Nanobody design against a carrier domain-containing protein from Eisenbergiella

This site posed a problem of mixed chemistry. Its helices presented leucine, valine and phenylalanine side chains right beside acidic and basic ones, with loops alongside offering backbone groups for hydrogen bonds. A binder had to cover the greasy surface without stranding the neighboring charges.

Target sequence, possibly one domain of the protein: MMEKNIEKKVFNIFNKFVSGDRLDLLWNKERDSCLTSEIWGFSALDMLVLYFEIEKEFNIKAESYMVLEYGFSTVNKILRILQGGEVKG

Starting nanobody: QVQLVESGGGSVQPGGSLRLSCVVSGYTSSIATAGWFRQVPGKGLEWVSGIIWSDGSAYYADSVKGRFTISQDNAKNTVYLQMNSLKPEDTAMYYCAAKQKGWAEEGRSLYWGKGTQVTVSS

Predicted starting complex, target first:
């Protein structure tokens, strides 16, 4: 899967959780900011549903709560996981 | 401001069915996600199911997959939880939750109902 296609697919998933004009701003400037911070404002429900959306779209499975909590904490960490990288913390 | 009102709880025998409803009102932007959590007294909250409001994509905890179905009716601003093949382990207070898209200046990121009791016993 091409990296550009992965990023576009993840962006489209995020558009279900964040308004489009707000998403454009956050995507440009805050991809290393924690999703549950006030900047992104994701709730626990959003994080769970986000994980399952990504699991379905990319046919992946996280094996532990720590991968969900730490590996999915920012947009860039999610992208690194989907591009075959491991999140080092 | 966002308000969630649950209904449909009650007592049933094992193997029975119940349908929970949650009416969502007072939102100022579109709802992003809605879902159900449950709690047994003295224990933490357990996520049960979630749904993406925009396209109806539904997700479930492993403990309820194949038995519970979350759905929505946008015309009625309602999310449902159809609970089939109920087990004593499903006994809990069930809470509806919802989140608006983007930042919700008017309140918290996640809004909660007051809960509806489900009791499964012979």
């Amino acid at each position: 899967m091409m990296e550009k296609n992965i990023e576009k697919k993840v962006f489209n998933i995020f558009n279900k959780f964040v308004s489009g004009d707000r998403l454009d701003l956050l995507w440009n400037k805050e991809r290393d900011s924690c999703l549950t911070s006030e900047i992104w404002g994701f709730s626990a429900l959003d994080m769970l549903v986000l994980y399952f959306e990504i699991e379905k779209e990319f046919n992946i499975k996280a094996e532990s709560y720590m991968v969900l909590e730490y590996g999915f904490s920012t947009v860039n960490k999610i992208l690194r996981i989907l591009q075959g990288g491991e999140v080092k913390g | 401001q966002v308000q969630l009102v649950e209904s449909g709880g009650g007592s049933v025998q094992p193997g029975g069915s119940l349908r929970l409803s949650c009416v969502v009102s007072g939102y100022t932007s579109s709802i992003a996600t809605a879902g159900w959590f449950r709690q047994v007294p003295g224990k933490g909250l357990e996520w049960v199911s979630g749904i993406i409001w925009s396209d109806g994509s539904a997700y479930y905890a492993d403990s309820v997959k194949g038995r519970f179905t979350i759905s929505q009716d946008n015309a009625k601003n309602t999310v449902y939880l159809q609970m089939n093949s109920l087990k004593p382990e499903d006994t809990a207070m069930y809470y509806c939750a919802a989140k608006q898209k983007g930042w919700a200046e008017e309140g918290r990121s996640l809004y909660w109902g007051k809960g509806t009791q489900v009791t499964v016993s012979s």

Residues are numbered sequentially along each chain, not by an antibody scheme. All structures and binding effects described here, however plausible, were computed and not measured.

At the start, the binder's T33, F37, W47, I52 and Y59 together covered the target's F17, L45, L48, V49 and F52. The binder's D55 and K99 formed salt bridges with target K16 and D46, respectively. Each step edited the binder and was compared with the current lead, the best design up to that point.

Step 1. G35S in CDR1 and S54Y in CDR2 came out far behind in the prediction. Binder G35 had only grazed target L45, and S54 had grazed target K16. The variant could not be placed reliably, so its contacts were unknown. Either larger side chain may have crowded the interface or disturbed the nanobody, and the starting design remained the current lead.

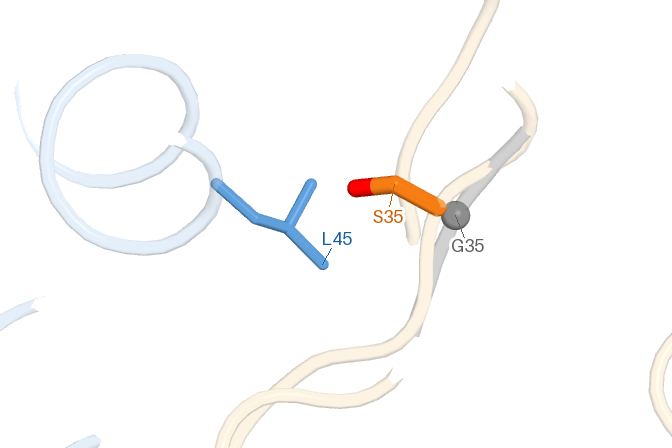
G35S near target L45, with the variant laid onto the earlier pose, the old side chain gray, the new one orange and target residues blue. Dashes in these pictures mark polar contacts in a single prediction; the description keeps to bonds found in a majority of the models.

Step 2. The CDR3 edits K99S and R108K came out ahead in the prediction, and both were carried forward. Binder K99 had lain against target S43 and D46, forming a salt bridge with the latter, whereas serine hydrogen-bonded to S43. Position 108 held no lasting contact before or after, while binder K101 gained contact with target V18. A small polar residue may have fitted this spot better than lysine, although the edits were not separated.

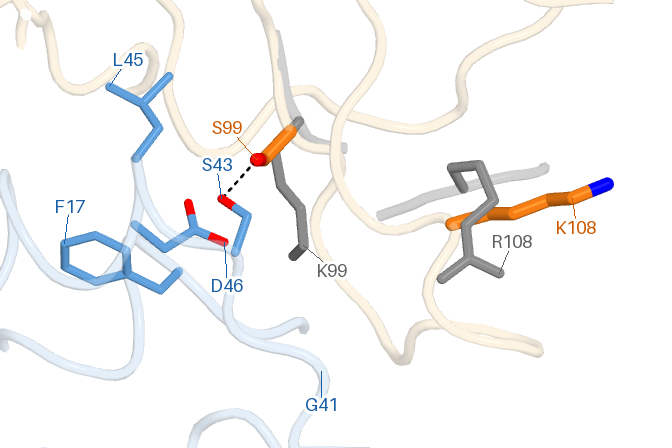
K99S and R108K with target F17, G41, S43, L45 and D46.

Step 3. W103F and E106W, both in CDR3, left the prediction about level and were not kept. Binder W103 had rested against target R22, and the smaller phenylalanine met target S19 instead. Neither glutamate nor tryptophan at 106 engaged the target consistently, suggesting that this part of the loop could tolerate different side chains.

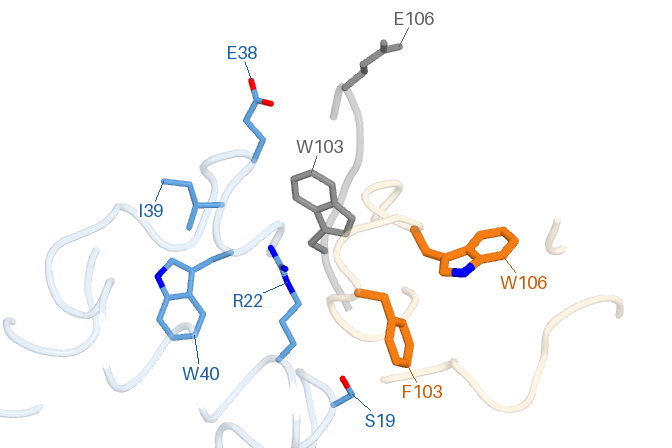
W103F and E106W with target S19, R22, E38 and W40.

Step 4. With I51P in CDR2 and E106P in CDR3, the design came out far behind in the prediction and was dropped. Binder I51 had only brushed target V49, and E106 had no regular partner. No dependable pose emerged. Proline restricts the backbone and removes its amide hydrogen, so distortion of the binder was a likelier cause than any lost contact.

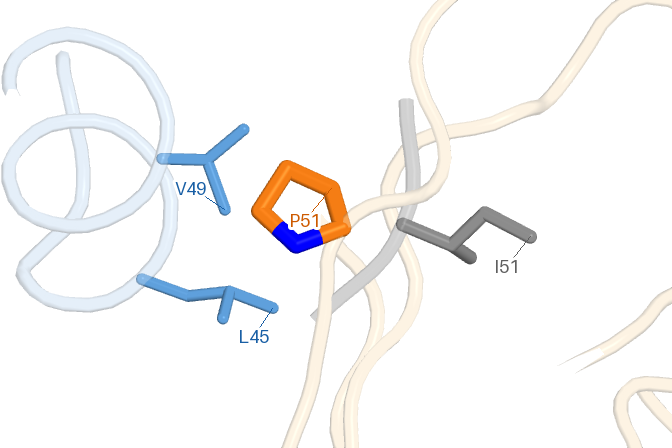
I51P near target L45 and V49, with the variant laid onto the earlier pose.

Step 5. G102V and A104V in CDR3 came out roughly even in the prediction, leaving the current lead unchanged. Binder G102 had skimmed the target's F17, V18, S19 and W40. Valine there made backbone hydrogen bonds with F17 and S19 and nestled against target V18, W40 and F42. Position 104 traded faint contact with target E38 and G41 for faint contact with R22. The richer contacts did not explain the flat result.

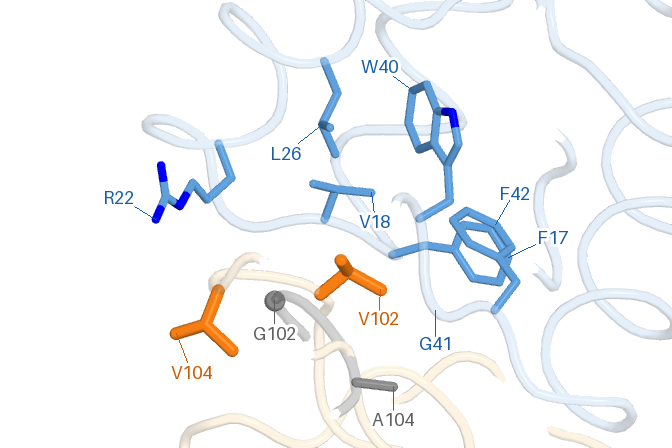
G102V and A104V with target F17, V18, R22, W40 and F42.

Step 6. L110N, alone in CDR3, came out ahead in the prediction and joined the current lead. Leucine had lain against target S43 and L45, and asparagine retained only S43. Binder S99 switched its hydrogen bond from target S43 to D46, and framework F37 reached target L48. A polar amide probably suited the surroundings of the target's serine and aspartate, or let nearby binder residues settle better.

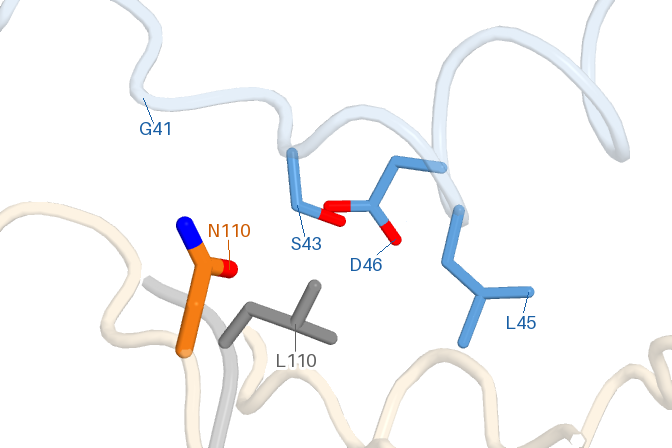
L110N with target G41, S43, L45 and D46.

Step 7. The CDR2 pair S54H and Y59G came out behind in the prediction and was set aside. Binder Y59 had covered target V49, F52 and E53 while hydrogen-bonding to E53 and K56, but glycine kept just a trace of contact with F52. Histidine at 54 lost serine's slight contact with target K16. Binder S57 took over the bonds to E53 and K56, though S99 lost its bond to target D46. The missing aromatic ring was the likeliest cost, since serine could replace only the polar role.

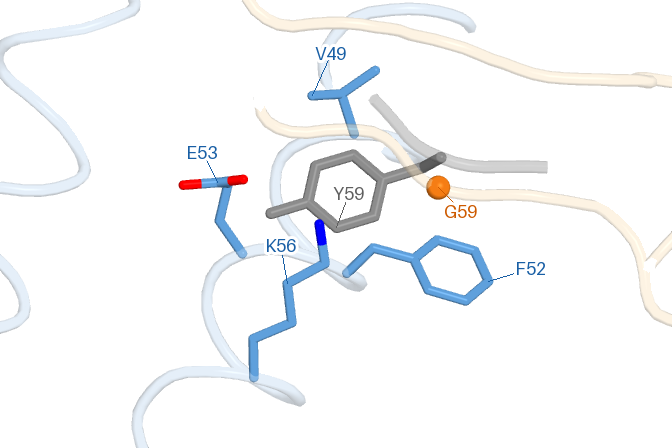
Y59G with target V49, F52, E53 and K56.

Step 8. A34M in CDR1 and S54Q in CDR2 came out ahead in the prediction, and both were retained. Position 34 stayed only marginally in touch with target L45. Glutamine at 54 lay against target K16, which serine had merely grazed, and binder K101 gained packing and a backbone hydrogen bond with target S19. A long, flexible polar side chain plausibly suited the lysine, but methionine could also have helped from within the nanobody.

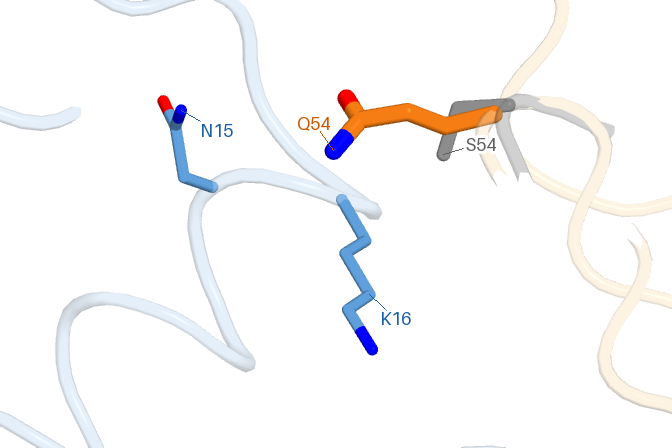
S54Q with target N15 and K16.

Step 9. W53L in CDR2 and G107R in CDR3 made little difference to the prediction and were not adopted. Binder position 53 had no persistent contact in either form. G107 had brushed target R22, whereas arginine reached target E38 and formed a salt bridge. Backbone bonding to target S19 passed from binder K101 to G102, which also bonded to target F17. The new charge pair may have been too exposed to water to add much.

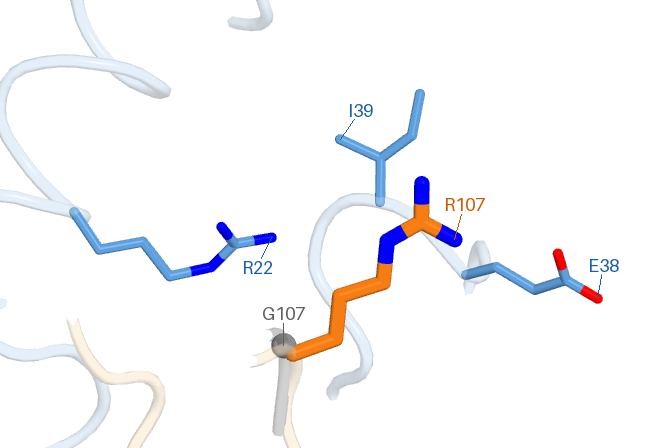
G107R with target R22, E38 and I39.

Step 10. The single CDR3 edit W103G came out about level in the prediction, so tryptophan stayed. In the current lead, binder W103 only skimmed target S19 and R22, and glycine did the same. The backbone hydrogen bond from binder A104 to target R22 disappeared without evident cost. As step 3 had suggested, this large ring seemed to contribute little.

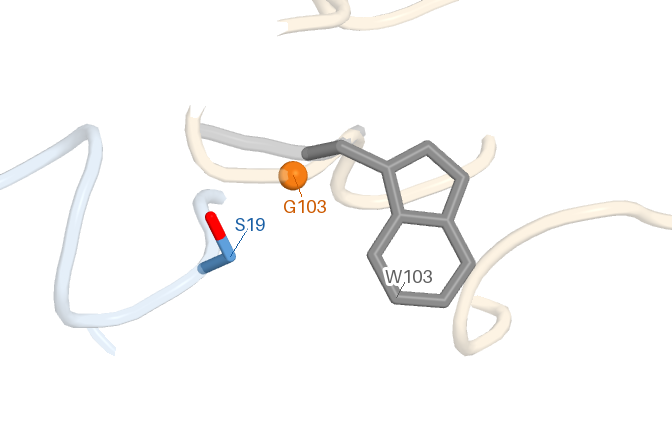
W103G beside target S19.

Step 11. T33I in CDR1 put the design behind in the prediction, and threonine was kept. Both residues fitted against target F17, L45 and V49, but isoleucine could not hydrogen-bond to target D46. Binder D55 also lost its packing against target K16, and backbone bonding to target S19 moved from binder K101 to G102. This single edit suggested that the hydroxyl mattered, because it satisfied an aspartate at the edge of the hydrophobic patch.

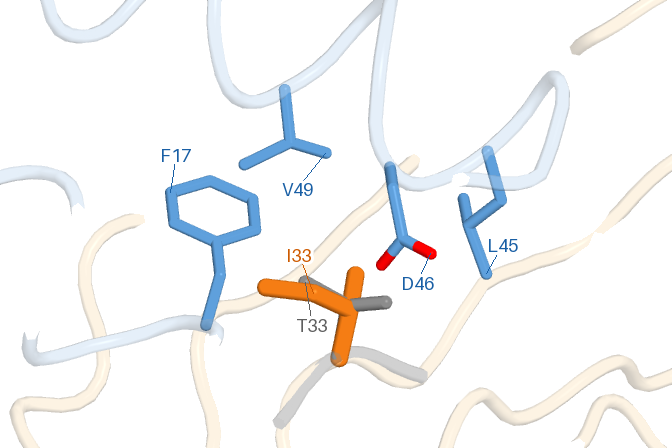
T33I with target F17, L45, D46 and V49.

Step 12. For E106Y and K108L in CDR3, the prediction came out far behind, and neither was kept. Although initially unengaged, binder K108 by now lay against target G41 and F42, hydrogen-bonded to the F17 backbone and formed a salt bridge with D46. Leucine did none of this. Position 106 merely exchanged a glancing contact with target R22 for one with E38. Binder S99 also lost its bond to D46, and K101 lost target N15 and K16. Removing the lysine was the more convincing explanation.

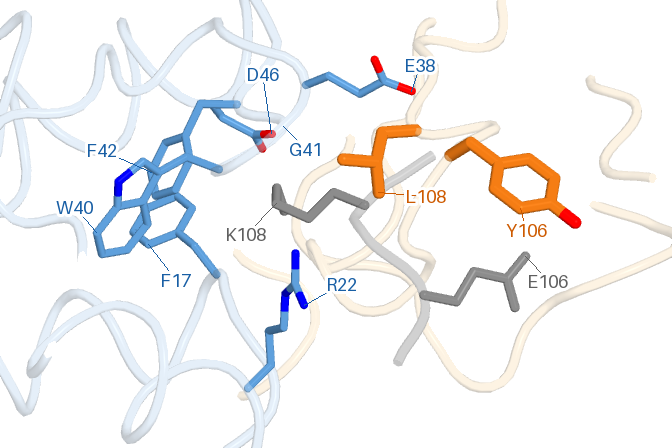
K108L and E106Y with target F17, R22, E38, G41, F42 and D46.

Step 13. I52Y in CDR2 with E106M in CDR3 came out far behind in the prediction and was discarded. Binder I52 had fitted among target K16, V49 and E53, while tyrosine met only K16. Position 106 still just brushed target R22. Binder A32 lost its packing with target F17, and Q54 and D55 lost theirs with K16. The bulky ring probably displaced its neighbors, though an effect of methionine could not be excluded.

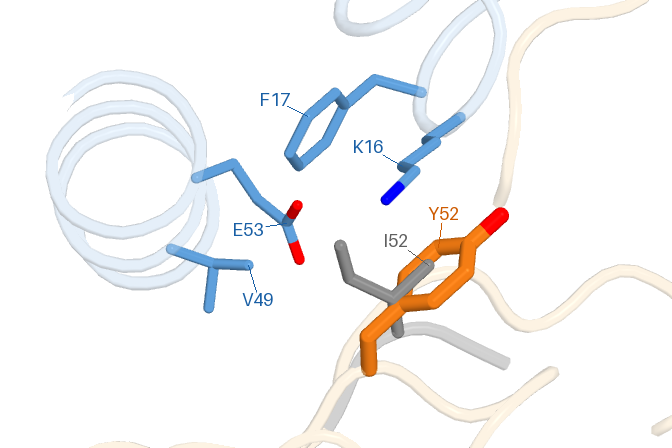
I52Y with target K16, F17, V49 and E53.

Step 14. S99K and N110M in CDR3 left the design far behind in the prediction, and the current lead stood. The restored lysine replaced serine's hydrogen bond to target D46 with a salt bridge, also contacting target S43 and the G41 backbone. Methionine added target L45 to asparagine's contact with S43. Meanwhile, binder K101 lost target S19, and A104 lost its bond to target R22. In keeping with steps 2 and 6, longer side chains here may have shifted the loop, and K99 may have competed with binder K108 for D46.

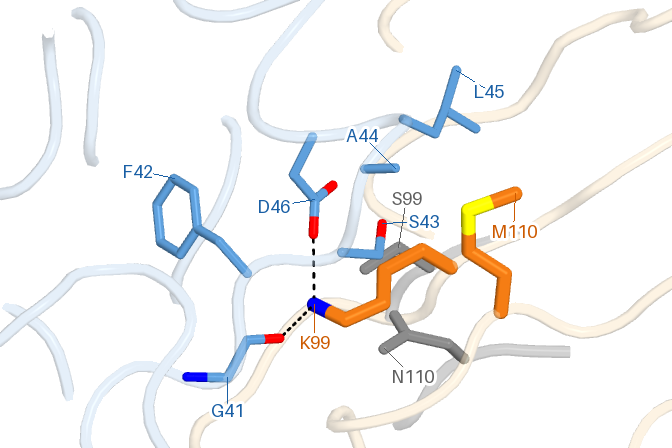
S99K and N110M with target G41, S43, L45 and D46.

Step 15. D55E in CDR2 and G102N in CDR3 came out behind in the prediction and went no further. Glutamate preserved aspartate's salt bridge with target K16, and its unfavorable proximity to target E53, but lost the packing. Binder G102 had bonded to target S19 through its backbone, and asparagine added bonds to target F17, R22, I39 and W40 and contact with V18. However, binder Q54 lost target K16, A104 lost its bond to R22, and K108 its bond to F17. These losses may have outweighed the gains, with neither edit clearly responsible.

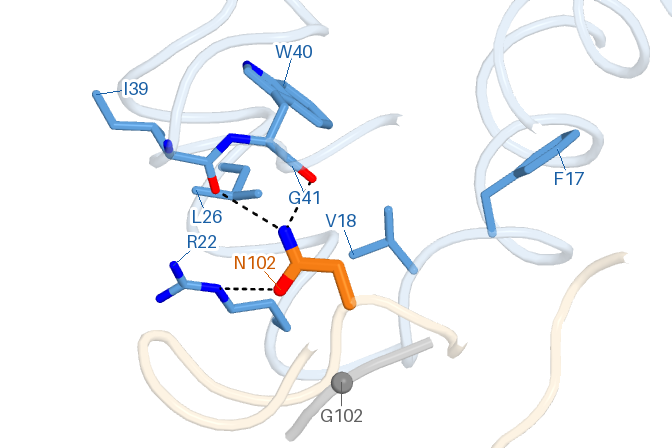
G102N with target F17, V18, R22, I39 and W40.

Step 16. I52E in CDR2 and S99L in CDR3 came out far behind in the prediction and were not kept. Binder I52 had contacted target K16, V49 and E53, and S99 had hydrogen-bonded to target D46. The variant had no trustworthy pose. By inference, glutamate brought a negative charge near E53, while leucine offered D46 no polar partner, and either could have been damaging.

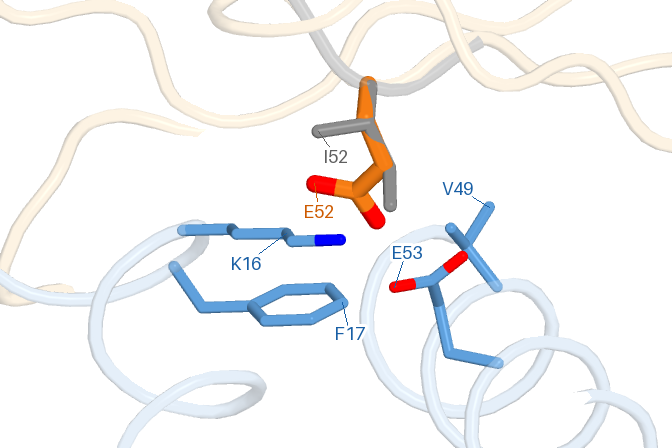
I52E near target K16, F17, V49 and E53, with the variant laid onto the earlier pose.

The best design overall was the one from step 8, carrying A34M, S54Q, K99S, R108K and L110N. It came out far ahead of the start in the prediction, with a confidently modelled interface.

Final nanobody: QVQLVESGGGSVQPGGSLRLSCVVSGYTSSIATMGWFRQVPGKGLEWVSGIIWQDGSAYYADSVKGRFTISQDNAKNTVYLQMNSLKPEDTAMYYCAASQKGWAEEGKSNYWGKGTQVTVSS

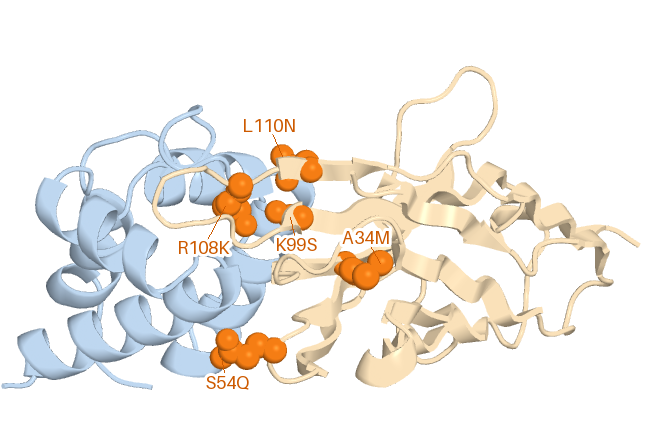
The whole final complex, with the target pale blue, the binder pale orange and side chains that differ from the start as orange spheres.

The predictions favored keeping the target's hydrophobic patch covered by binder A32, T33, I52 and Y59 and by framework F37 and W47. Position 52 appeared to need a compact hydrophobic side chain, and 59 an aromatic that could also bond to target E53 and K56. Target D46 was best served by hydroxyls at binder 33 and 99 together with lysine at 108. Asparagine at 110 suited target S43, Q54 and D55 flanked target K16, and K101 ran along the target from N15 to S19.

The predictions argued against purely hydrophobic replacements around target D46, bulk or negative charge at binder 52, and the prolines tried at 51 and 106, although most of that evidence came from paired edits. Binder 103 was permissive, and designs with extra contacts from 102 or 107 showed no predicted gain. Overall, the predictions favored a covered hydrophobic patch with well-fitted polar partners at its edge over simply adding contacts.